Q: A glutamate on one of the target's helices faces two of the binder's arginines. The target is the N-terminal domain of a Chromatiaceae glutathione S-transferase, and the binder is an 82-residue minibinder. How do they meet?

Target: MQLFYSTTSPYVRKVRVTAIEKGLDGGMDLRLCDAHGVDPTLRAANPLSRIPTLVLDDGSALYDSPVICAWLDNQAPWPRLIPESGPAHWAVRRTEALADGMLDDAVMVVMERRRPGPQRSAELQTVRLETLKRACARLDRDLAALPTDLNLGHIAAGCALGYLDFRLPEIDWRAPHPRLANWYASFAERPSMVETVPV

Starting binder: MRRLSRREKRRLRRHLGGSIEDIKEYFRKIARYLLRSGLSPERIKKLLQRVAERRGITEEEISDETLRRLVREEYRKYEASQ

A: That glutamate, Glu195, pairs with Arg54 and Arg55 on the binder's third helix. The binder's second helix covers the target's Phe166 and Val197 to Val199, while its first follows Asp25 to Leu30. All structures and outcomes here come from computation, not measurement. Each variant is compared with the parent, the best design so far.

Q: Does I62V improve predicted binding, or is it a liability?

A: It improves it, and this variant becomes the parent. Neither side chain keeps contact with the target from this binder loop. The binder's Arg54 now lies against Glu195, but the contacts leave the gain largely unexplained.

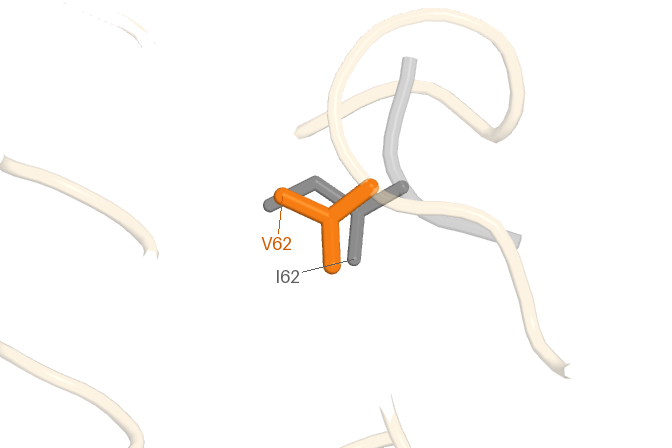
I62V, with no target residue near enough to draw; close-ups show old side chains in gray, new ones in orange and target residues in blue. The close-ups each come from a single predicted structure, whose polar contacts are dashed; the text goes by what most predictions agree on, which may be fewer bonds.

Q: True or false: K29D with I30E strengthens modelled binding.

A: False; it gets far weaker, so the parent stays. On the binder's second helix, Lys29 rests against the target's Val199 and Ile30 against Val197. The variant has no reliable placement. Two carboxylates probably suit this greasy patch poorly, though neither swap can be blamed alone.

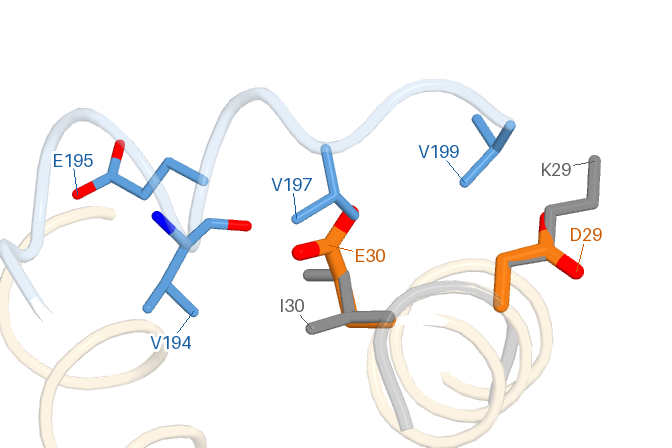
K29D and I30E laid onto the parent's pose, with target Val194, Glu195, Val197 and Val199.

Q: After L12T, does predicted binding go down?

A: No, it stays level, and the parent is kept. Leu12, on the binder's first helix, leans on the target's Asp25, while the smaller threonine only grazes Asp25 and Gly26. Leucine's bulk seems to add little here.

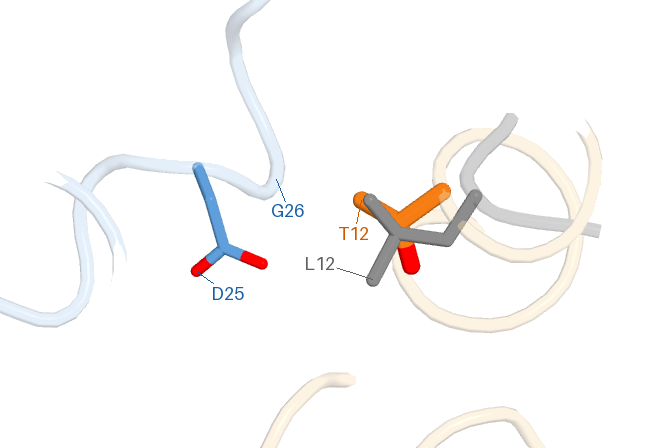
L12T beside target Asp25 and Gly26.

Q: Is R55K expected to increase affinity?

A: No change is expected, so Arg55 stays. Lysine preserves the salt bridge to the target's Glu195 and avoids arginine's close approach to the like-charged target Arg16. Either positive side chain appears to serve.

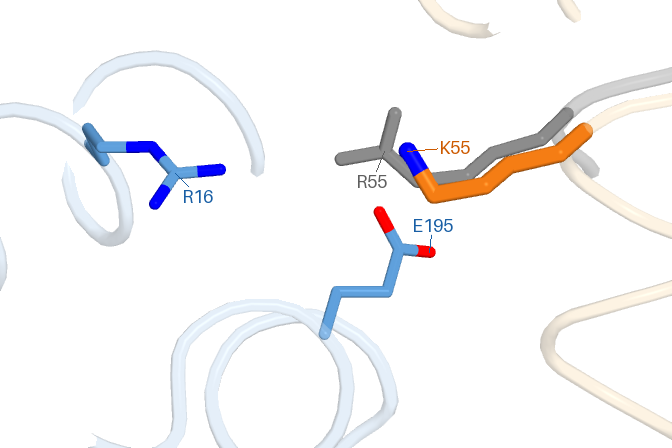
R55K with target Arg16 and Glu195.

Q: Should I expect L47F to boost binding?

A: No, expect a steep decline; the swap is dropped. Leu47, on the binder's third helix, fits against the target's Glu189 and Val194. With phenylalanine, no convincing complex emerges. The ring is hydrophobic too, so its size or shape is the likely trouble.

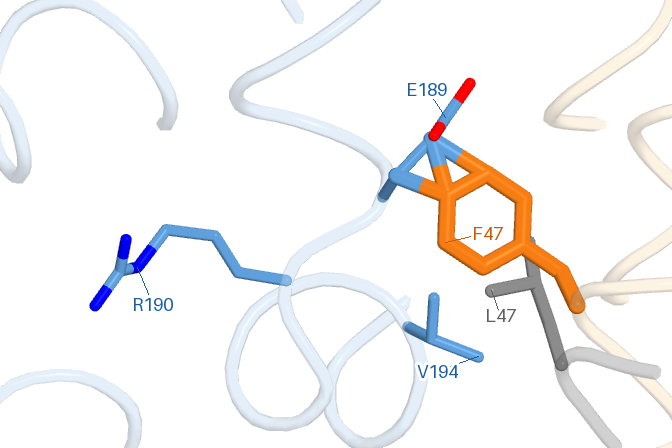
L47F among target Glu189, Arg190 and Val194.

Q: Is L47H predicted to be better, worse or the same as the parent?

A: Far worse, so Leu47 remains. Histidine touches the target's Val194 but loses Glu189, and the binder shifts. Its Tyr33 gains a hydrogen bond to target Arg13, while its Arg2 and Glu8 leave target Gly23 and Gly26. Both results suggest that a flat ring cannot replace leucine's branched shape here.

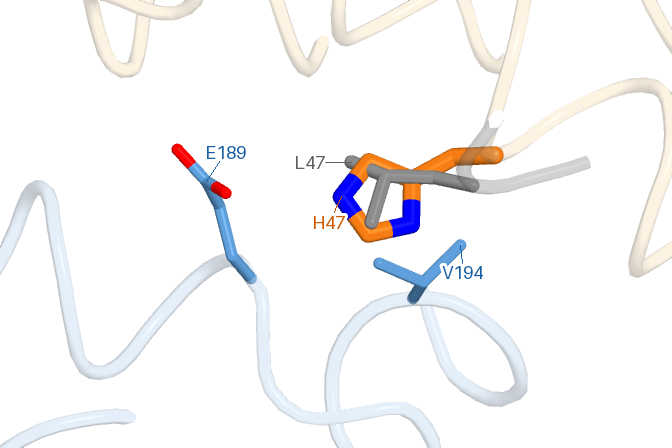
L47H with target Glu189 and Val194.

Q: Is R55E a predicted improvement or a liability?

A: A large liability, and it is discarded. The salt bridge to the target's Glu195 disappears, the new glutamate finds no lasting partner, and the binder sits differently. Repulsion between the two carboxylates is a plausible cause.

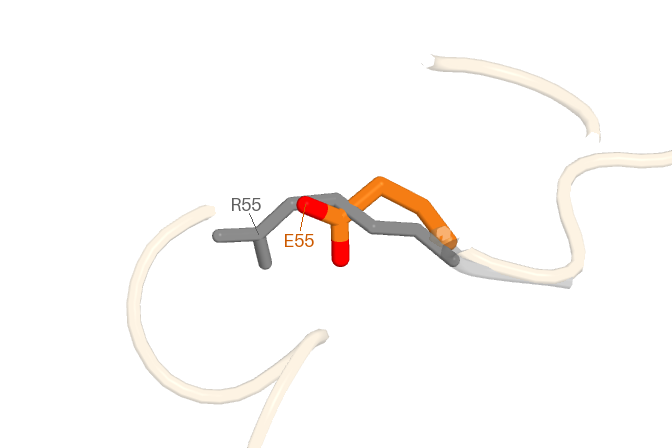
R55E with the old binder laid onto the new pose and no target residue near enough to draw.

Q: True or false: M1L strengthens computed binding.

A: False; it is essentially unchanged, and Met1 stays. At the binder's tip, both side chains touch the target's Ile20 and Pro191. Leucine also reaches Glu21, to no evident benefit.

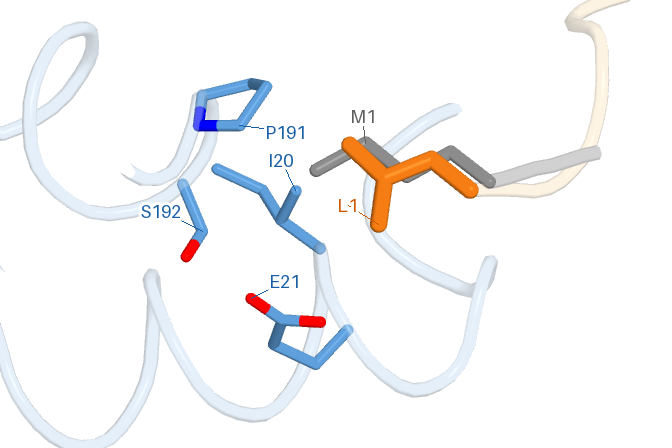
M1L near target Ile20, Glu21, Pro191 and Ser192.

Q: Does modelled binding fall with L12K?

A: No, it rises, making this the new parent. Leucine's contact with the target's Asp25 goes, and lysine has no consistent partner in this variant. The binder's Arg11 and Arg14 gain contacts with target Gly26, and Arg14 pairs with Asp29, while its Met1 and Arg2 lose contacts. Positive charge may suit this acidic neighborhood, but the contacts do not settle the cause.

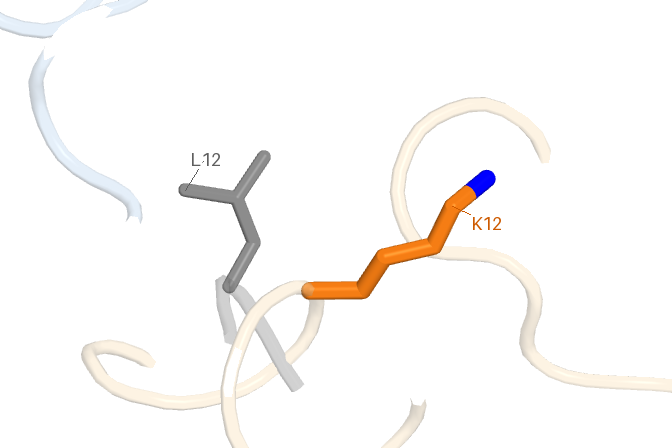
L12K with the old binder laid onto the new pose and no target residue near enough to draw.

Q: Are R14K and R43S together expected to raise affinity?

A: No change is expected, and neither is kept. On the binder's first helix, Lys14 retains arginine's bonds to the target's Asp29 and Gly26 backbone, adding one to the Met28 backbone. On the third, Ser43 gives up the salt bridge to Glu189. That bridge may be dispensable, unless the swaps offset each other.

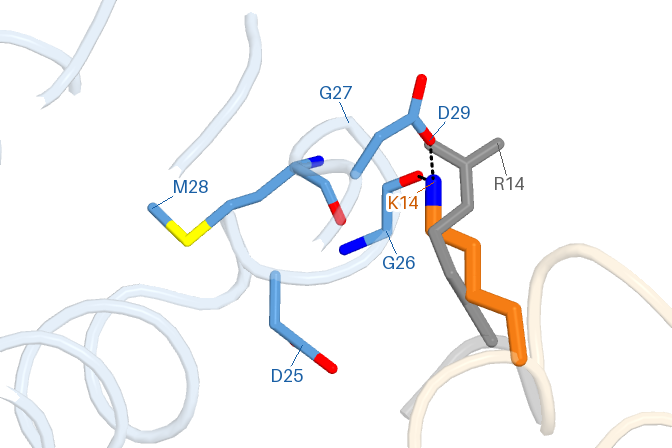
R14K beside target Asp25 through Asp29.

Q: Should I expect a boost from L48I with R55Y?

A: Yes, a boost is predicted, and both enter the parent. Binder position 48, on the third helix, stays clear of the target either way. Tyr55 replaces arginine's salt bridges to the target's Asp25 and Glu195 by lying against Glu195 and hydrogen bonding to it. The binder's Met1 and Arg2 regain contacts as its first helix loses some. Position 55 may need a hydrogen-bond donor more than a charge, though the gain belongs to the pair.

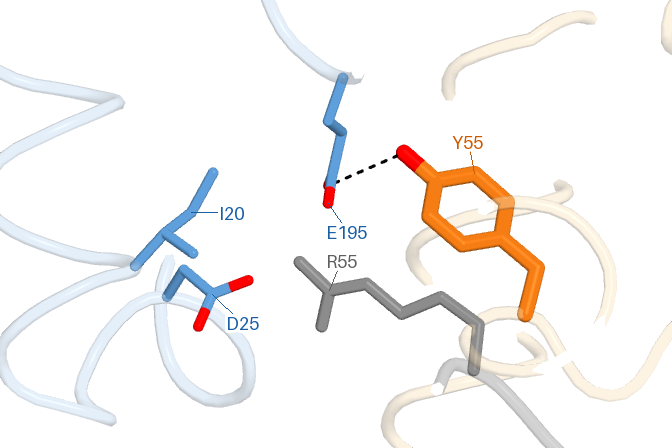
R55Y with target Ile20, Asp25 and Glu195.

Q: How does S37R with R54K compare with the parent in predicted binding?

A: It is far worse, and both are dropped. Ser37, on the binder's second helix, just brushes the target's Asp165 and Arg174; arginine pairs with the former but approaches the latter's like charge. Lys54 keeps the bridges to Asp25 and Glu195. The binder's Tyr33 loses its hydrogen bond to target Tyr184, and its Met1 and Val51 lose contacts too. Repulsion or crowding could be responsible, but neither swap is isolated.

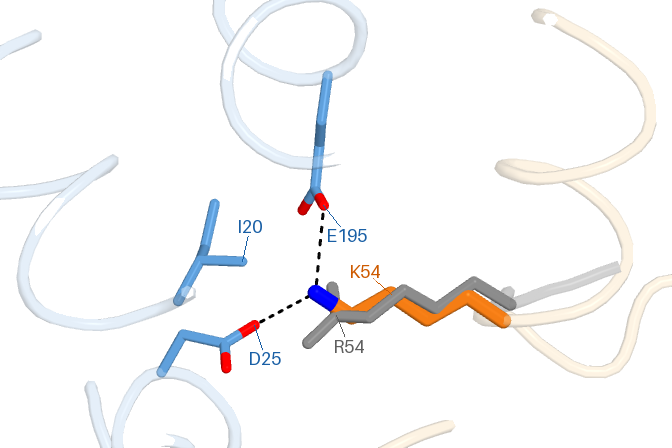
R54K with target Ile20, Asp25 and Glu195.

Q: Does R43K help or hurt predicted binding?

A: Neither; it's neutral, so Arg43 stays. Both side chains lie along the target's Glu189 and form a salt bridge with it, presumably making them interchangeable.

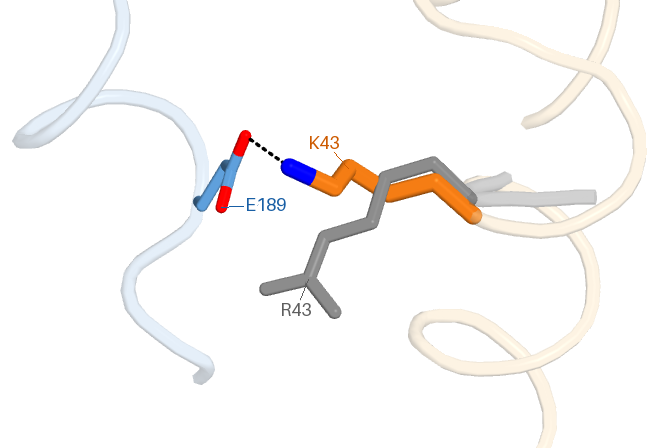
R43K beside target Glu189.

Q: True or false: H15N strengthens predicted binding.

A: False; it barely changes, and the parent stands. His15, on the binder's first helix, hydrogen bonds to the target's Asp29 and Leu30 backbone. Asparagine keeps Leu30 and trades Asp29 for the Met28 backbone. Either polar side chain seems able to satisfy this strand.

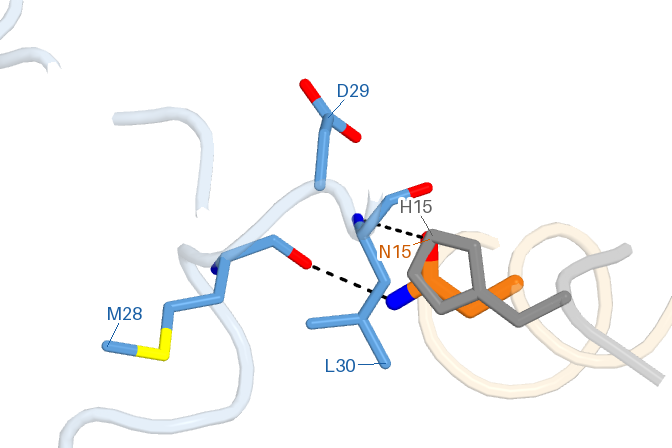
H15N along target Met28, Asp29 and Leu30.

Q: Does computed binding drop after E59K?

A: No, it holds level, and the swap is not kept. Neither residue engages the target from this binder loop, which probably explains why reversing the charge matters so little.

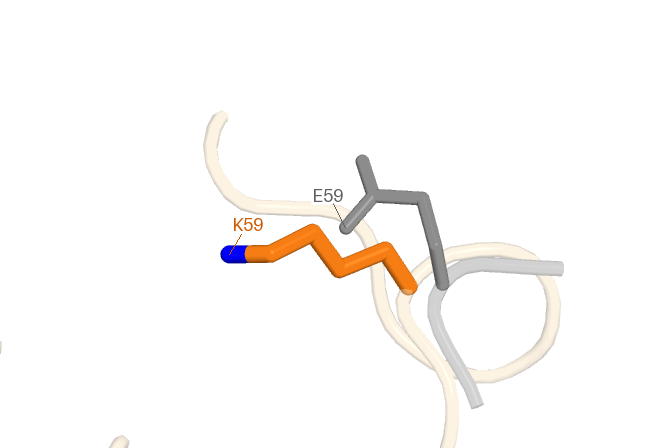
E59K, with no target residue near enough to draw.

Q: Which design is best overall?

A: The one carrying L12K, L48I, R55Y and I62V. It is predicted to bind far better than the start, with a confidently modelled interface in which its Lys12 now forms salt bridges to the target's Asp25 and Glu195.

Final binder: MRRLSRREKRRKRRHLGGSIEDIKEYFRKIARYLLRSGLSPERIKKLIQRVAERYGITEEEVSDETLRRLVREEYRKYEASQ

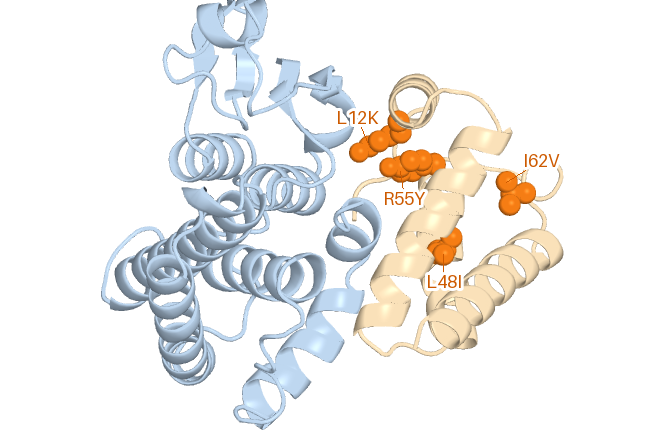
The final complex, target pale blue and binder pale orange, with side chains that differ from the start as orange spheres.

Q: What does this target want from a binder?

A: The predictions favor positive charges and hydrogen-bond donors around the target's Asp25 and Glu195, supplied by binder Lys12, Arg54 and Tyr55. They favor leucine at binder position 47, against target Val194. Binder Lys29, Ile30 and Tyr33 cover the hydrophobic patch from Val197 to Val199, although Tyr33 itself is never varied. Binder positions 1, 15 and 43 tolerate similar side chains.

They disfavor phenylalanine or histidine at binder position 47, glutamate at 55, acids at 29 and 30 together, and the combination of S37R and R54K.